Target, an FCD domain-containing protein from Nocardia (possibly one domain of it): MTWTELHQRTDIVHTVLARAQVDPNDPGLFAGLPDLDRLFGGVDGLLRALANRWDNHLRVKVEQAEFDGKTLVEAYLELAAEQPALRALLDAHTAIGQTTRDRALAR
Starting binder, an antibody Fv with a heavy variable chain (HC) and a light variable chain (LC): VH: EVQLLESGGGLVQPGGSLRLSCAASGFLIGIYHAMWVRQAPGKGLEWVSGIDPDENHTVYADSVKGRFTISRDNSKNTLYLQMNSLRAEDTAVYYCAYEQGKLGSSYETDIWGQGTMVTVSS VL: DIQMTQSPSTLSASVGDRVTITCRASQSVSNLLAWYQQKPGKAPKLLIYKASNLQSGVPSRFSGSGSGTEFTLTISSLQPDDFATYYCQQSETNPTFGQGTKVEIK

Residues are numbered sequentially along each chain, so antibody positions may differ from standard schemes. All structures and binding outcomes here come from computation; none has been tested at the bench.

The site lies mostly on helices of the target. One stretch runs from W3 to H14, and another from N52 to E63, with M1 and T2 in a loop beside them. The surface is mixed: W3, L6 and V60 offer hydrophobic area, R9, R53 and R59 carry positive charge, and T4, T10 and N56 can form hydrogen bonds.

In the starting model, HC H33 and M35 and LC P95 pack on the target's W3. HC D54 and E55 form salt bridges with the target's R53 and R9. The backbones of LC S91 and E92 hydrogen-bond to the target's T4.

Each variant below changes the running best, the strongest predicted design up to that point.

### HC G30→V

The first variant makes a single substitution in CDR-H1, G30→V. It is predicted to bind far better and becomes the running best. G30 has no side chain and makes no lasting contact with the target. V30 packs on the target's N56, H57 and V60. A likely reason is that valine adds hydrophobic surface where V60 can use it.

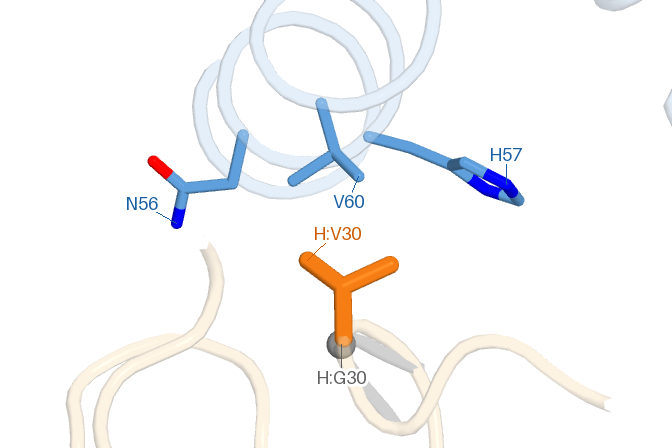
HC G30→V, with the old residue gray, the new one orange and the target's N56, H57 and V60 blue. Each close-up shows one of several predicted models, with close polar atoms joined by dashes; the discussion ignores those that don't recur across predictions.

### HC V30→I/A34→M

Two CDR-H1 substitutions come next, V30→I and A34→M. Together they are predicted to be harmless but no help, so the running best stands. I30 keeps its packing on the target's H57 but loses N56 and V60. Position 34 sits at the edge of W3's reach, and methionine touches it no more than alanine does. Extra hydrophobic bulk evidently does not guarantee extra contact here.

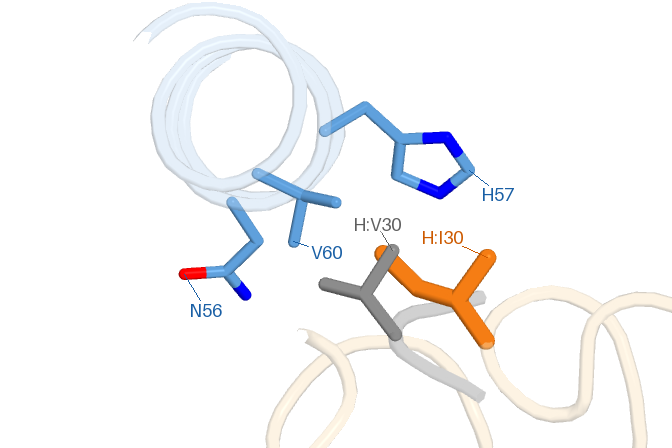
HC V30→I beside the target's N56, H57 and V60.

### HC I31→D/G104→D

This variant pairs I31→D in CDR-H1 with G104→D in CDR-H3. It ranks higher than the running best and replaces it. I31 packs on the target's H57; D31 instead hydrogen-bonds to H57 and forms a salt bridge with R53. At 104, a backbone hydrogen bond to the target's H14 disappears, and D104 finds no steady partner. The contacts suggest that the new negative charge beside R53 helps, though the pair was never separated.

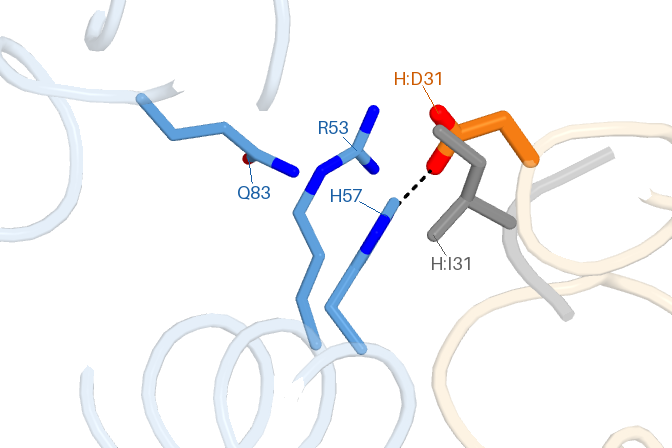
HC I31→D near the target's R53, H57 and Q83.

### HC I51→V/D54→K

Here CDR-H2 takes two substitutions, I51→V and D54→K. The result is computed to be strongly unfavorable, and the running best is kept. D54 forms a salt bridge with the target's R53, and its backbone hydrogen-bonds to N52 and N56. K54 packs on H57 but places a positive charge close to R53. D31 also loses its salt bridge with R53, and V30 loses its packing on N56 and H57. Repulsion between like charges is the probable cause; position 51 hardly meets the target either way.

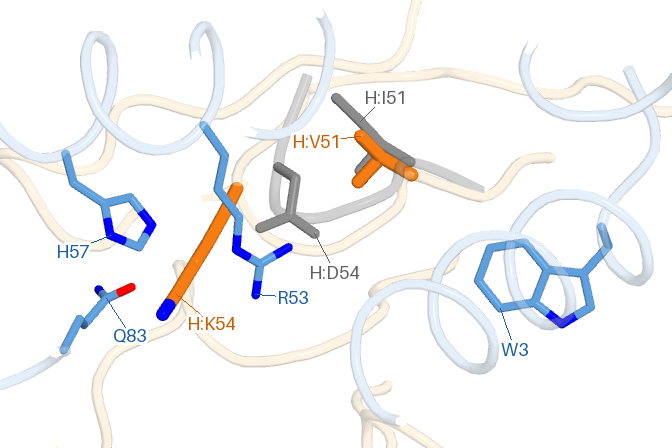
HC I51→V and D54→K near the target's W3, R53, H57 and Q83, with the old binder laid onto the new pose.

### HC D52→E/H57→N

Two more CDR-H2 positions change: D52→E and H57→N. The pair brings a predicted gain and is carried forward. D52 packs on the target's L6; E52 does too, and adds a salt bridge with R9. N57 keeps H57's packing on L6 but gives up M1. Elsewhere, D54 loses its salt bridge with R53, while H33 gains a hydrogen bond to the backbone of L6. Glutamate's longer acidic side chain may be what brings R9 within reach, but the share owed to each substitution is unknown.

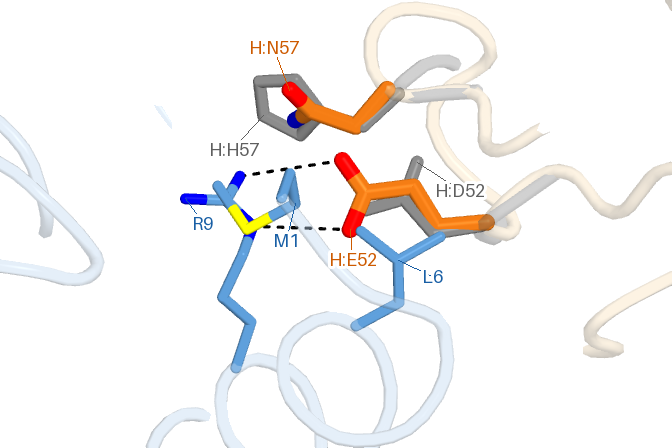
HC D52→E and H57→N near the target's M1, L6 and R9.

### HC E52→G/LC T93→I

One substitution falls in each chain: HC E52→G in CDR-H2 and LC T93→I in CDR-L3. The variant ranks level with the running best, which therefore stays. G52 loses the salt bridge with the target's R9 and most of the contact with L6. I93 packs on T2, and its backbone hydrogen-bonds with W3 and T4, where T93 made little contact. The loss on one chain may be offset by the gain on the other, though the pair alone cannot prove it.

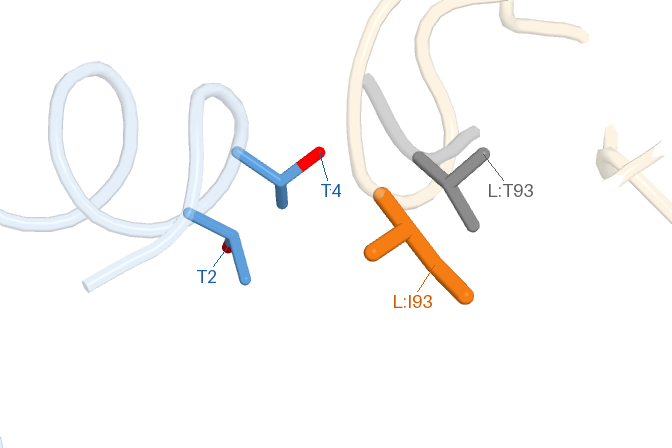
LC T93→I near the target's T2 and T4.

### HC Y107→F/LC E92→D

HC Y107→F in CDR-H3 is joined by LC E92→D in CDR-L3. No real change is predicted, and the running best remains. Y107 packs on the target's H7, T10 and D11 and hydrogen-bonds to D11. F107, without the hydroxyl, keeps only the packing on H7. LC D92 holds the same hydrogen bond to T4 as E92 did, which is expected because the backbone makes it.

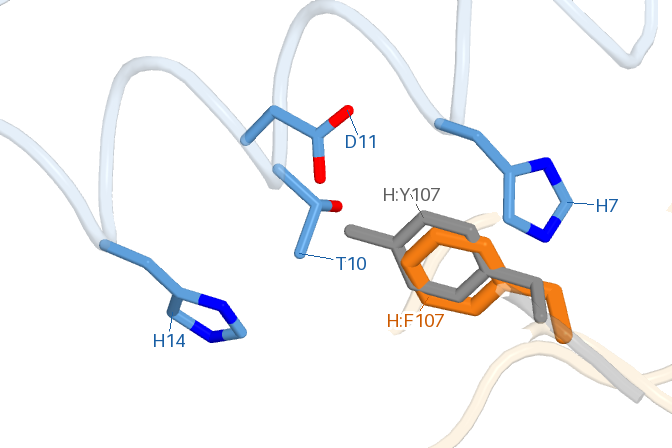
HC Y107→F near the target's H7, T10, D11 and H14.

### HC S105→L

A lone CDR-H3 substitution, S105→L, is predicted to be harmless without improving anything, so it is not carried forward. S105 only grazes the target's D11, whereas L105 packs on it. A hydrophobic side chain against a charged aspartate is a poor match in polarity, which may be why the added contact earns nothing.

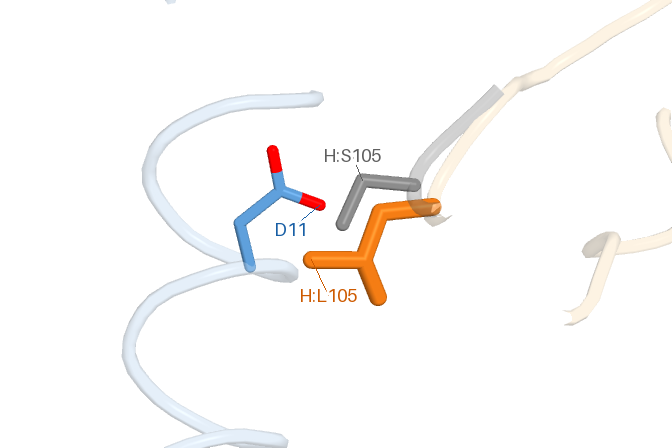
HC S105→L beside the target's D11.

### HC E55→H

In CDR-H2, E55→H stands alone. It is predicted to bind worse, and the running best keeps its glutamate. E55 forms a salt bridge with the target's R59; H55 packs on A49 instead. D54 regains its salt bridge with R53, yet the outcome is still a loss. Since nothing else was substituted, the likeliest reason is the missing negative charge opposite R59.

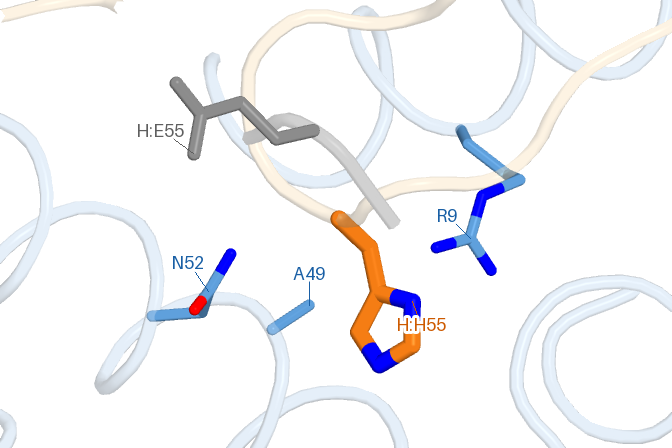
HC E55→H near the target's R9, A49 and N52, with the old binder laid onto the new pose.

### HC L28→Y/H33→Y

Tyrosine enters CDR-H1 twice, at L28 and H33. The variant ranks far lower and is set aside. Y28 still packs on the target's V60, and Y33 retains every contact listed for H33: W3, L6, H7 and T10. The visible losses are elsewhere, where E99 lets go of W3 and Y107 no longer packs on T10. The larger side chains might disturb their neighbors, but the contacts do not really explain so large a drop.

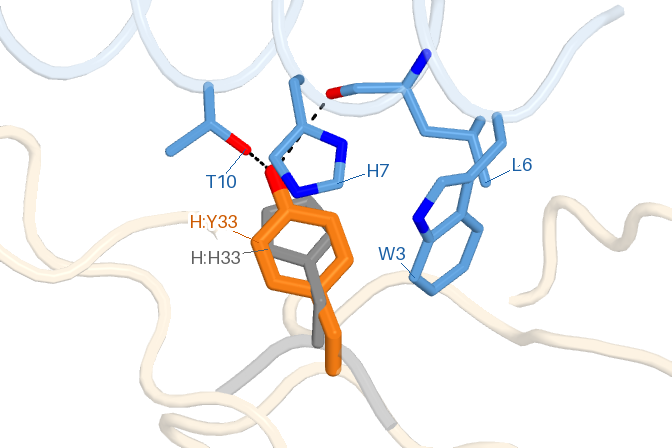
HC H33→Y near the target's W3, L6, H7 and T10.

### HC E52→T/E99→Y

This variant replaces two acids, E52→T in CDR-H2 and E99→Y in CDR-H3. A large predicted loss follows, and the running best is unchanged. T52 still packs on the target's L6 but has no salt bridge with R9. Y99 packs on W3 and H7 and hydrogen-bonds to H7, but loses E99's hydrogen bond to W3. H33 and M35 also stop packing on W3. Removing two negative charges is a plausible cause, with no way to divide the blame.

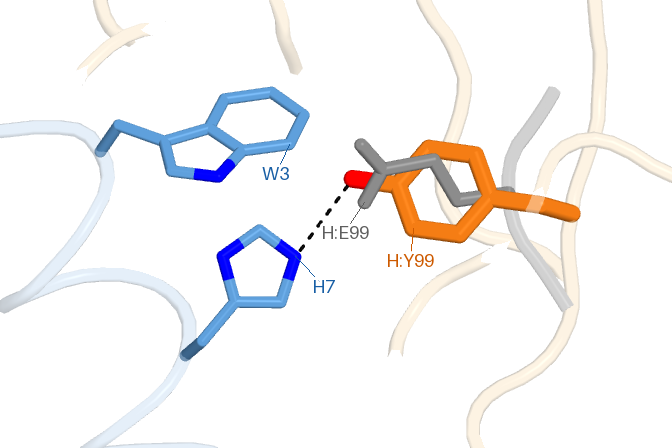
HC E99→Y near the target's W3 and H7.

### HC I51→R/S105→R

Arginine is placed at I51 in CDR-H2 and S105 in CDR-H3. The outcome is neutral, and the running best stays. R51 remains at the margin of the target's W3 and L6, as I51 was. R105 packs on D11, its opposite in charge, but no salt bridge appears. Other contacts shift in both directions: D54 regains its salt bridge with R53, while V30 loses V60 and E99 its hydrogen bond to W3.

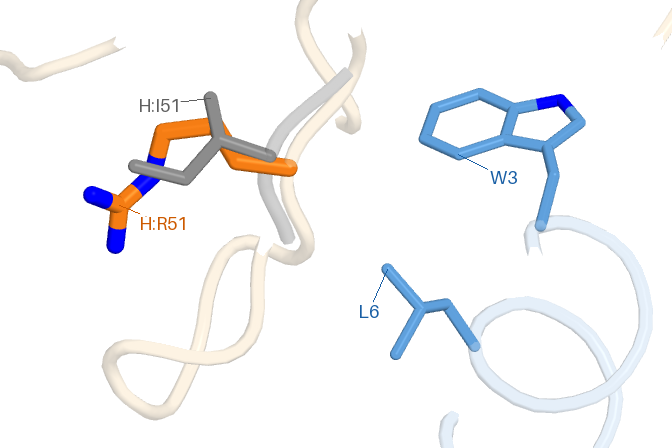
HC I51→R near the target's W3 and L6.

### HC L28→Q/H33→V

CDR-H1 changes again at the same two positions, now L28→Q and H33→V. The variant is computed to be highly unfavorable and goes no further. Q28 makes much less contact with the target's V60 than L28 does. V33 still packs on W3 and L6, but H33's packing on H7 and T10 is gone, as are its hydrogen bonds to T10 and the backbone of L6. Valine's side chain cannot hydrogen-bond, which probably accounts for part of the loss.

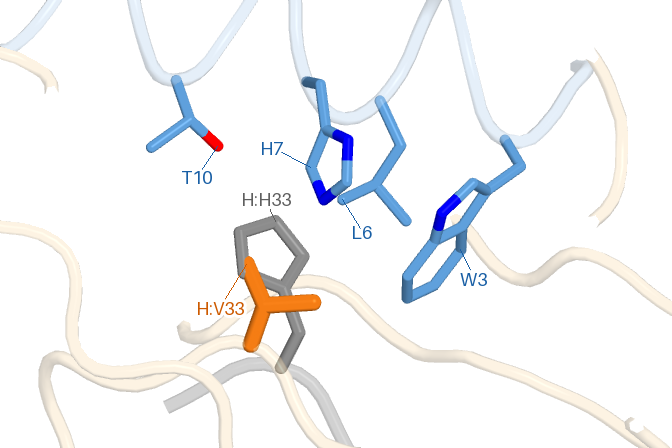
HC H33→V near the target's W3, L6, H7 and T10.

### HC A34→P

A single CDR-H1 substitution, A34→P, is predicted to be harmful, so alanine stays in the running best. Neither residue does more than brush the target's W3, so direct contact cannot explain the result. Farther away, H33 loses its hydrogen bond to the backbone of L6, N57 its packing on L6, and E99 its hydrogen bond to W3. Proline's rigid ring may disturb the loop, but this is a tentative reading.

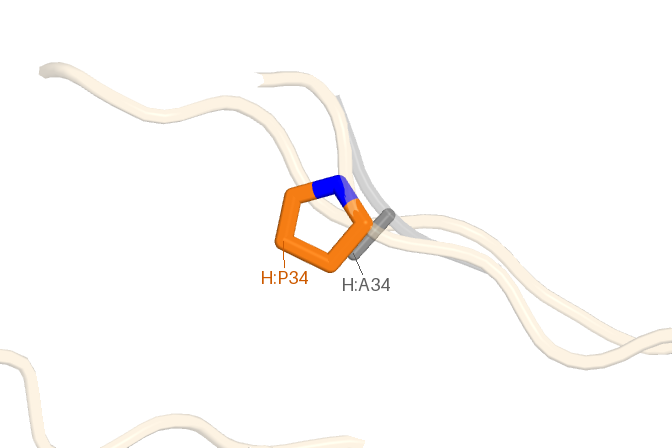
HC A34→P, with no target residue close enough to be drawn.

### HC V30→I/Y107→F

Two substitutions seen earlier with other partners, V30→I and Y107→F, now appear together. The combination ranks lower than the running best, which is retained. I30 again gives up the target's N56 and V60. F107 again gives up T10 and D11, including the hydrogen bond to D11. Each was part of a neutral pair before, so the two losses may add up.

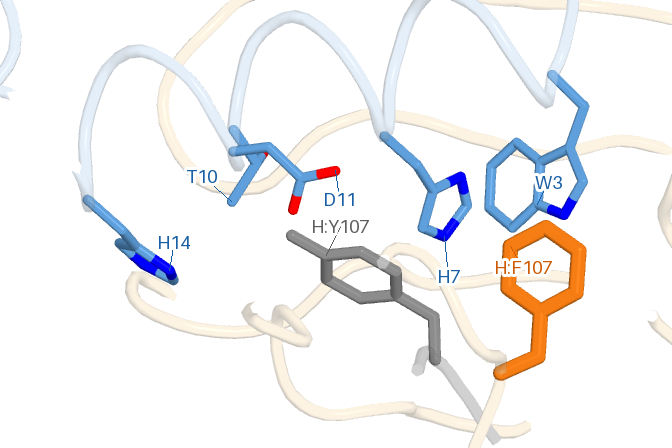
HC Y107→F near the target's W3, H7, T10, D11 and H14.

### What this target wants from a binder

The overall best design is the running best reached with HC D52→E/H57→N. It also carries HC G30→V and I31→D/G104→D, and it is predicted to bind far better than the start.

Final design, HC and LC: VH: EVQLLESGGGLVQPGGSLRLSCAASGFLIVDYHAMWVRQAPGKGLEWVSGIEPDENNTVYADSVKGRFTISRDNSKNTLYLQMNSLRAEDTAVYYCAYEQGKLDSSYETDIWGQGTMVTVSS VL: DIQMTQSPSTLSASVGDRVTITCRASQSVSNLLAWYQQKPGKAPKLLIYKASNLQSGVPSRFSGSGSGTEFTLTISSLQPDDFATYYCQQSETNPTFGQGTKVEIK

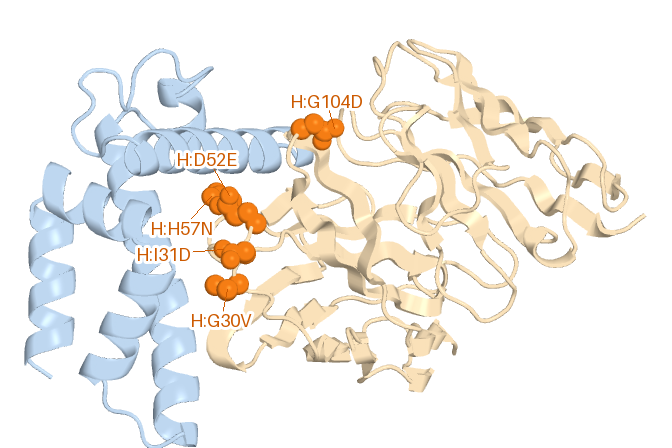
The whole final complex, target pale blue and binder pale orange, with the side chains that differ from the start as orange spheres.

The predictions favor a compact hydrophobic side chain at HC 30, against the target's N56, H57 and V60. Valine has the clearest support, since it was tested alone; isoleucine brought no gain in either pairing.

They also favor acids facing the target's arginines. E55 has the firmest case, because its replacement by histidine was tested alone. D31 and D54 fit the same pattern, and lysine at 54 looks best avoided, though both were tested in pairs. E52 is less certain: losing it was neutral alongside LC T93→I but came with a large loss alongside E99→Y.

Around the target's W3, the model relies on HC H33, M35 and E99 with LC P95. H33 is best kept, since both variants that changed it fell sharply, though L28 changed each time. At 107, tyrosine's hydroxyl reaches D11, but its value remains unsettled. Proline at 34 is best avoided.

HC 105 tolerates change without reward. On the LC, the backbone contacts of S91 and E92 with the target's T4 matter more to the model's pose than the exact side chain at 92 appears to.